# Nanobody substitutions against a DUF736 domain-containing protein

Target, a DUF736 domain-containing protein from Alphaproteobacteria: MSTIGIFTANADGSFTGDIDTLALKLKKVQIRPVADKASDNHPDYRITCGKANLGAAWLKTSKEGKVYRSVRLDDPSFGRPIDAILIEMDKVETMIWSRSNGSRED

Starting nanobody, numbered sequentially along the chain: QVQLQESGGGLVQAGGSLRLSCAASGSITEPNAMTWYRQAPGKQREWVATMLSRGRTDYASSVEGRFTLSRDNAKNTVYLQMNSLKPEDTAVYYCNLNNTAGSYWGQGTQVTVSS

Predicted structure:
Amino acid sequence: MSTIGIFTANADGSFTGDIDTLALKLKKVQIRPVADKASDNHPDYRITCGKANLGAAWLKTSKEGKVYRSVRLDDPSFGRPIDAILIEMDKVETMIWSRSNGSRED
Amino acid sequence: QVQLQESGGGLVQAGGSLRLSCAASGSITEPNAMTWYRQAPGKQREWVATMLSRGRTDYASSVEGRFTLSRDNAKNTVYLQMNSLKPEDTAVYYCNLNNTAGSYWGQGTQVTVSS
């Protein structure tokens, strides 16, 4: 598992931060709540950088009761989608990449 | 800023029922998660159940089938219906709201289940 970004949680319910991997250097990434939540399949957040749509996120609870966001980043320039989680670590919202669908416990 | 107030605790015989309420006020943004935790004296705080703002519910295995979450959106209130109570359910029950802006806690309500 690797840290790929650090985010600030904003009072309006959004997150703002940077994503920094070997190949992906994005500043001012925004994770914003979506207003229309018609079903569990619809994302809770939309993720953008400038005008580019980077993906989506979903509010989740682990089997031990930890609240986190499941993140999927997908852009035509990516070879494949990037799966991550957004979770508070040491009072900092941290985006963590994983090769498998795992939960992160606090 | 969010404020939470728990209510509905009390003393009940084993096998009985109680309904806890968690009323939220202030700037309640979505998406959020409203969670019940409990803590018995000398024990670590234990997760009980979570309702996501979209309505999905999750329960700890120790309470699944006995406890049920519901909500009244007009009152910004989540309820925990506790049935078939056991002495092991004796604890202070705390409500938590987690949203992007923060994590907020109530002061707790005592539940005591006698044998």
């Amino acid at each position: 598992m690797s840290t790929i970004g650090i985010f600030t949680a904003n009072a309006d319910g959004s997150f703002t931060g940077d994503i920094d991997t070997l190949a992906l250097k994005l500043k001012k990434v925004q994770i914003r709540p979506v207003a229309d939540k018609a079903s569990d399949n619809h994302p809770d957040y939309r993720i953008t950088c400038g005008k580019a749509n980077l993906g989506a996120a979903w509010l989740k609870t682990s089997k031990e009761g930890k609240v986190y966001r499941s993140v999927r980043l997908d852009d035509p320039s990516f070879g494949r989608p990037i799966d991550a989680i957004l979770i508070e670590m040491d009072k900092v919202e941290t985006m963590i990449w994983s090769r498998s669908n795992g939960s992160r416990e606090d | 800023q969010v404020q939470l107030q728990e209510s509905g605790g009390g003393l009940v015989q084993a096998g009985g029922s109680l309904r806890l309420s968690c009323a939220a006020s202030g700037s309640i943004t979505e998406p959020n998660a409203m969670t019940w935790y409990r803590q018995a004296p000398g024990k670590q705080r234990e997760w009980v159940a979570t309702m996501l703002s979209r309505g999905r519910t999750d329960y700890a295995s120790s309470v699944e089938g006995r406890f049920t979450l519901s909500r009244d959106n007009a009152k910004n209130t989540v309820y925990l219906q506790m049935n078939s109570l056991k002495p092991e359910d004796t604890a202070v029950y705390y409500c938590n709201l987690n949203n992007t802006a923060g994590s907020y806690w109530g002061q707790g309500t005592q539940v005591t289940v006698s044998s």

All structures and binding outcomes here are computed predictions, not measurements.

## The CDR loops around target D44 and Y45

If T100→R is built into the starting nanobody, the first parent, the target is predicted to find it a looser partner. In CDR3, T100 packs against target A9, G13 and F15 and hydrogen-bonds to Y45 and the G13 backbone. The arginine candidate has no reliable pose, perhaps because this niche needs a short polar side chain.

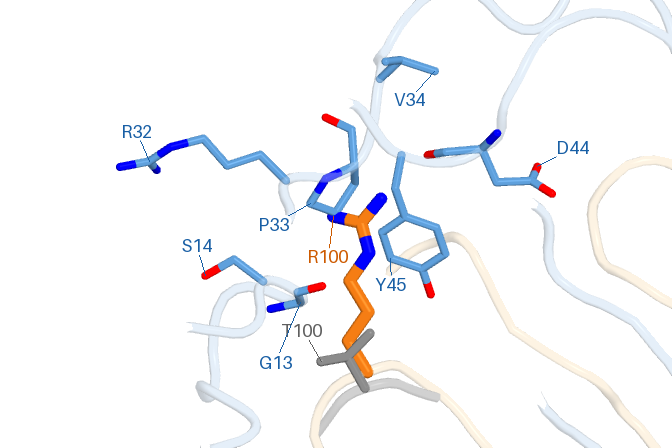
T100→R laid onto the parent's pose near target G13 and Y45, with the old side chain gray, the new one orange and target residues blue. Here and below, any dashes link polar atoms that lie close in one sampled model; the text goes by what most predictions agree on, which may be fewer bonds.

Against the parent, P31→F likely loses on predicted binding. This CDR1 proline rests on target P33, D44 and Y45. Phenylalanine yields no dependable placement; it may be too bulky, and it removes proline's restraint on the loop.

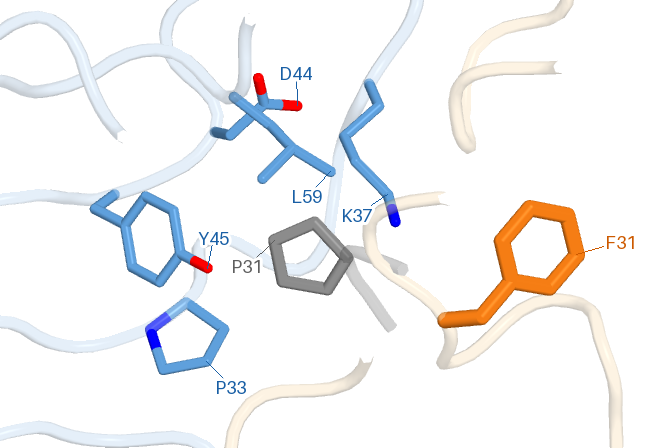
P31→F laid onto the parent's pose beside target P33, D44 and Y45.

With R54→Y, the modelled hold on the target loosens. In CDR2, R54 forms a salt bridge with target D44, packs on K37, H42 and D44, and hydrogen-bonds to the backbone of S39, H42 and P43. Tyrosine lacks the charge that probably anchors this network, and the docking becomes uncertain.

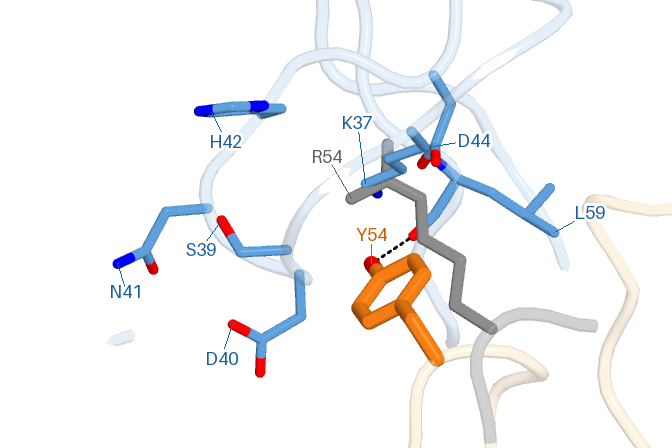
R54→Y near target K37, H42 and D44.

Provided P31→Y is present, the hold is expected to weaken. Proline's fit against target P33, D44 and Y45 again gives way to an unresolved pose. Adding a hydroxyl to the aromatic ring does not appear to help.

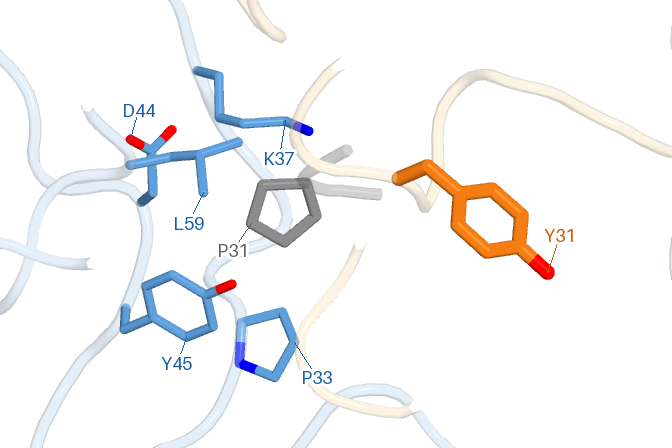
P31→Y laid onto the parent's pose near target P33, D44 and Y45.

It would seem that T100→L leaves predicted affinity lower. Leucine could suit target F15 chemically, but it is larger than threonine and has no hydroxyl for hydrogen bonding. No trustworthy complex emerges.

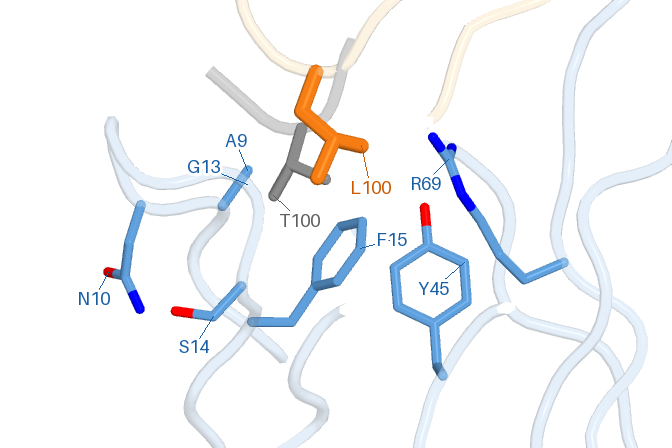
T100→L among target A9, G13, F15 and Y45.

If R54→W is introduced, the nanobody is predicted to become a looser partner. Its placement is unclear, and the broad ring presumably cannot replace arginine's pairing with target D44 or its several backbone hydrogen bonds.

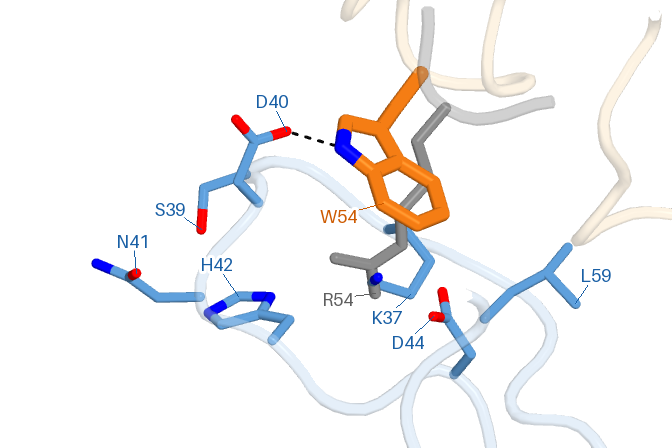
R54→W near target K37, H42 and D44.

## CDR2 and the flanks of CDR1

Against the parent, S53→R likely ties on predicted binding and is not kept. The CDR2 serine has no consistent contact, while arginine makes salt bridges with target D36 and D44 and hydrogen-bonds to the backbone of V34, A35 and D44. The cost of ordering and desolvating a long charged side chain may cancel these gains.

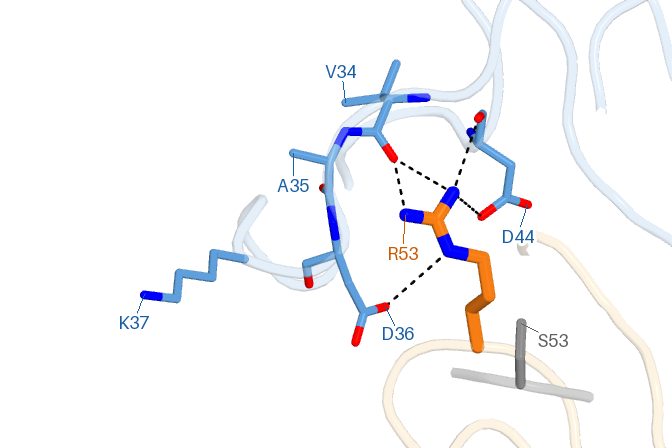
S53→R beside target V34, A35, D36 and D44.

With A33→E, the computed hold loosens. This CDR1 alanine touches target V67, and the glutamate candidate finds no settled pose. A larger, charged group is probably a poor match for that nonpolar neighbor.

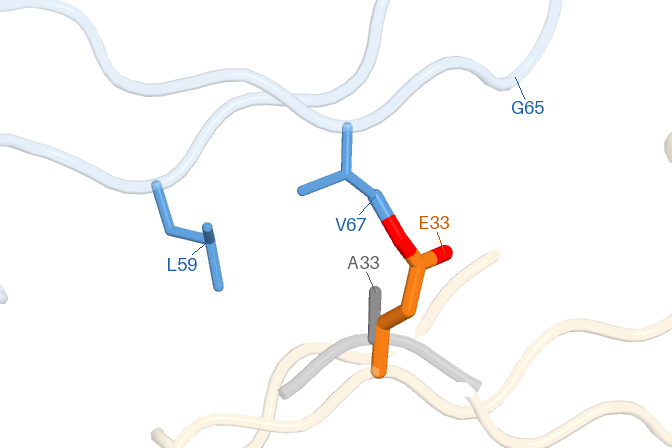
A33→E near target L59, G65 and V67.

Provided L52→R is present, binding is expected to weaken. L52 in CDR2 makes a hydrophobic contact with target L59. Arginine leaves the pose in doubt, plausibly because it puts charge where nonpolar packing belongs.

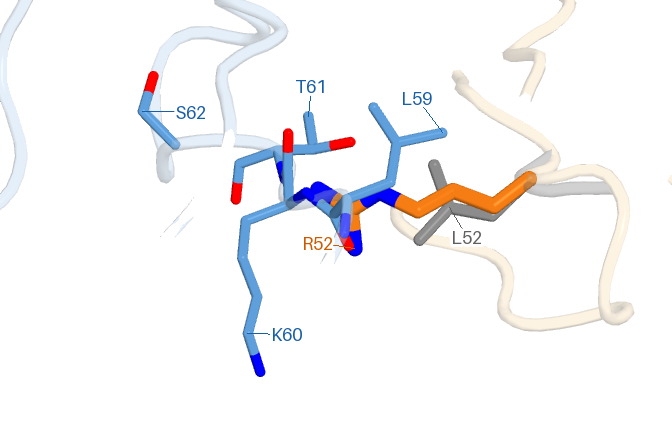
L52→R laid onto the parent's pose near target L59 and K60.

R54→E would seem to lower predicted affinity. No convincing arrangement is found, and glutamate would likely repel target D44, which arginine attracts. All the replacements so far point to a need for positive charge and hydrogen-bond donors here.

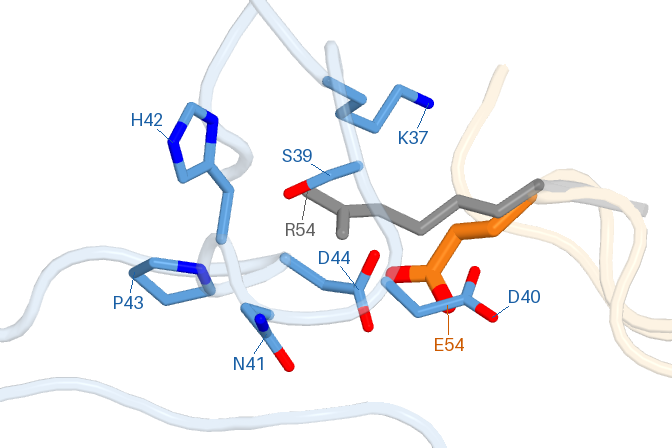
R54→E laid onto the parent's pose near target H42, P43 and D44.

If T50→L goes in, the target is predicted to find the nanobody a weaker partner. T50 in CDR2 lies against target T61. The leucine candidate cannot be placed reliably, which may mean there is little spare room.

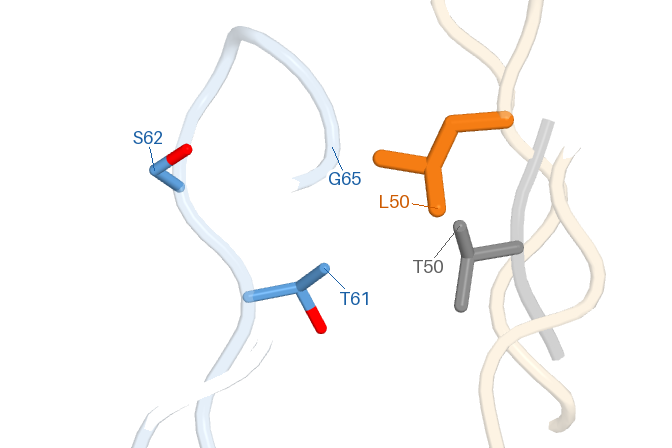
T50→L near target T61, S62 and G65.

Against the parent, E30→W likely ties in modelled binding, and the parent stays. This CDR1 position trades a salt bridge with target K37 for packing on P33 and V34. Either the two are of similar worth or neither contributes much.

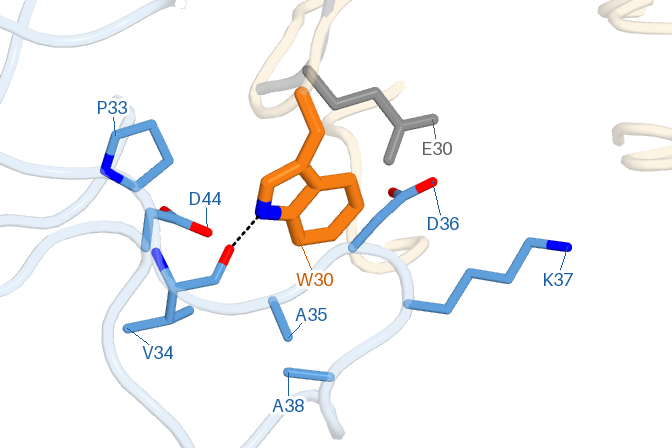
E30→W beside target P33, V34 and K37.

## The target's L59 to R69 stretch

With N98→Y, the predicted hold tightens greatly, and this candidate becomes the parent. In CDR3, asparagine touches only target V67; tyrosine keeps that contact, packs on R69 and hydrogen-bonds to it. A ring with a polar tip probably suits this mix of nonpolar surface and charged group.

Elsewhere, binder D58 comes to rest on target T61, while framework W47 leaves target K63. Binder R56 also no longer sits near the like charge of target K60, so some of the gain may come from these shifts.

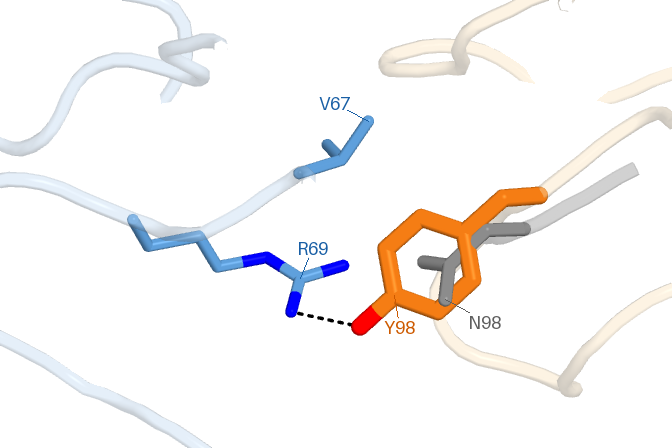
N98→Y with target V67 and R69.

Provided D58→K is added to the new parent, the hold is expected to loosen. D58 in CDR2 packs on and hydrogen-bonds to target T61, whereas lysine touches target D106 instead. Binder R56 gains a salt bridge with target D40, but this apparently fails to offset losing T61.

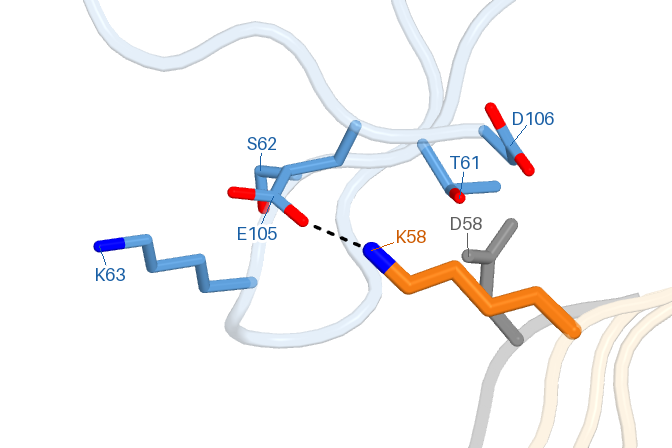
D58→K near target T61 and D106.

It would seem that L52→I leaves predicted affinity about where it was, so leucine stays. Isoleucine preserves the packing on target L59, consistent with a need for hydrophobic character. Binder W47 regains target K63, and binder R56 bonds to target D44 and the D40 backbone, without evident benefit.

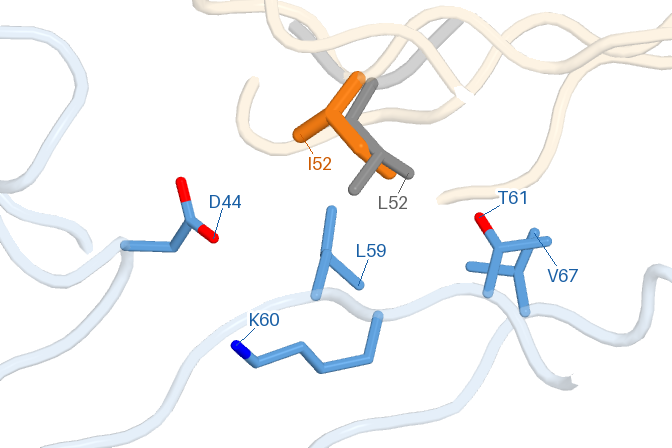
L52→I beside target L59.

## CDR1 and CDR3 along the target's strands

If P31→L is introduced, the nanobody is predicted to be a far looser partner. Proline in this parent touches target P33, D44, Y45 and L59, and leucine keeps all but L59. Binder W47 picks up target K63, but binder D58 loses its packing on target T61 and binder T100 its hydrogen bond to target G13. Together with the aromatic candidates, this suggests that compact, rigid proline helps seat the whole interface.

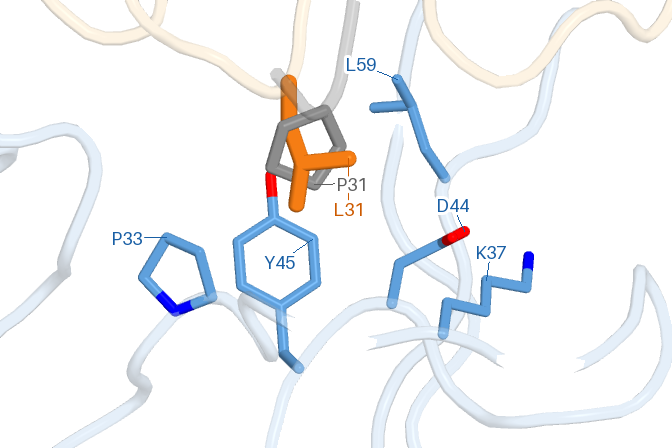
P31→L near target P33, D44, Y45 and L59.

Against the parent that carries Y98, T100→L likely loses heavily on predicted binding. Threonine still packs on target A9, G13 and F15 and bonds to the G13 backbone, while leucine again gives no credible pose. The gain at position 98 does not appear to relax the need for a small polar residue here.

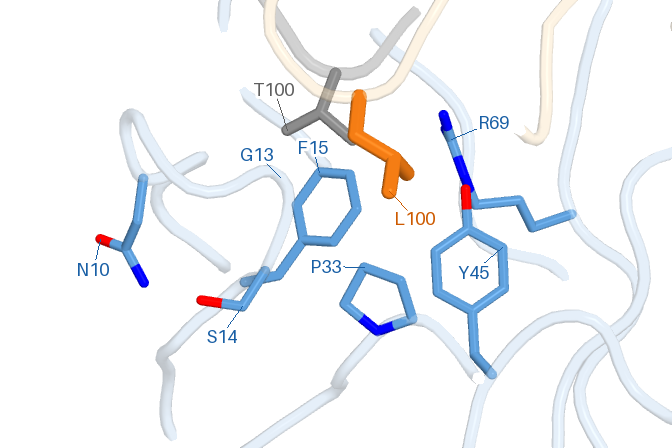
T100→L near target G13, F15 and Y45.

With E30→G, the modelled hold tightens, and the substitution is kept. The salt bridge to target K37 disappears and glycine makes no lasting contact, so the contacts do not explain the gain. The tryptophan tie also suggests that the bridge is dispensable, and glycine may let the backbone settle more comfortably next to binder P31.

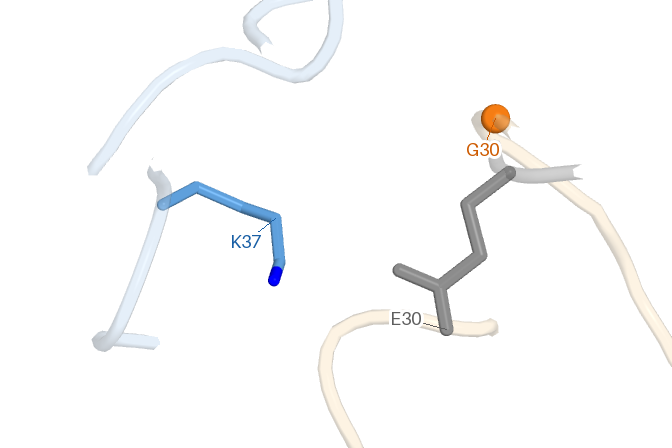
E30→G near target K37.

## The resulting design and the target's preferences

The best design carries E30→G + N98→Y: QVQLQESGGGLVQAGGSLRLSCAASGSITGPNAMTWYRQAPGKQREWVATMLSRGRTDYASSVEGRFTLSRDNAKNTVYLQMNSLKPEDTAVYYCNLYNTAGSYWGQGTQVTVSS

It is predicted to bind far better than the starting nanobody, with moderate confidence in the modelled interface.

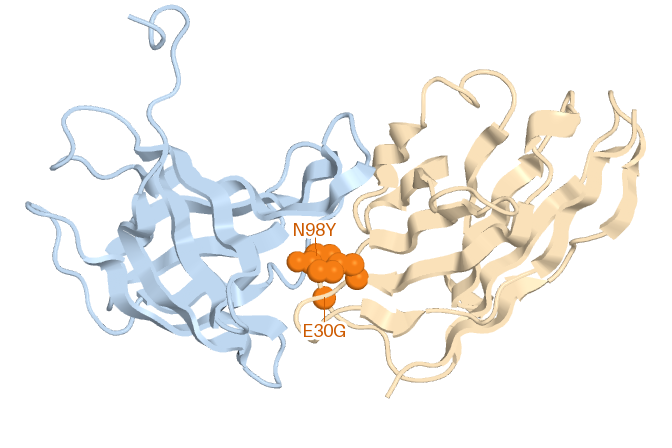
The whole final complex, with the target pale blue, the binder pale orange and the side chains that differ from the start as orange spheres.

In CDR3, the predictions favor tyrosine at 98, spanning target V67 and R69, and a small polar threonine at 100, against target A9, G13 and F15. In CDR1, they favor proline at 31 over target P33, D44, Y45 and L59, glycine just before it, and alanine at 33 against target V67.

In CDR2, they favor leucine or isoleucine at 52 on target L59 and aspartate at 58 against target T61. Position 54 is best served by arginine, which in the final model pairs with target D44 and hydrogen-bonds to the D40 and L59 backbone despite lying near target K60. Framework W47, never varied, rests on target T61, E64 and G65.

The predictions argue against larger side chains at binder positions 31, 50 and 100, charge at 33 or 52, charge reversal at 58, and aromatic or acidic residues at 54. Extra salt bridges alone bring no predicted advantage, and the largest gain comes from extending an existing nonpolar contact with a ring that can also hydrogen-bond.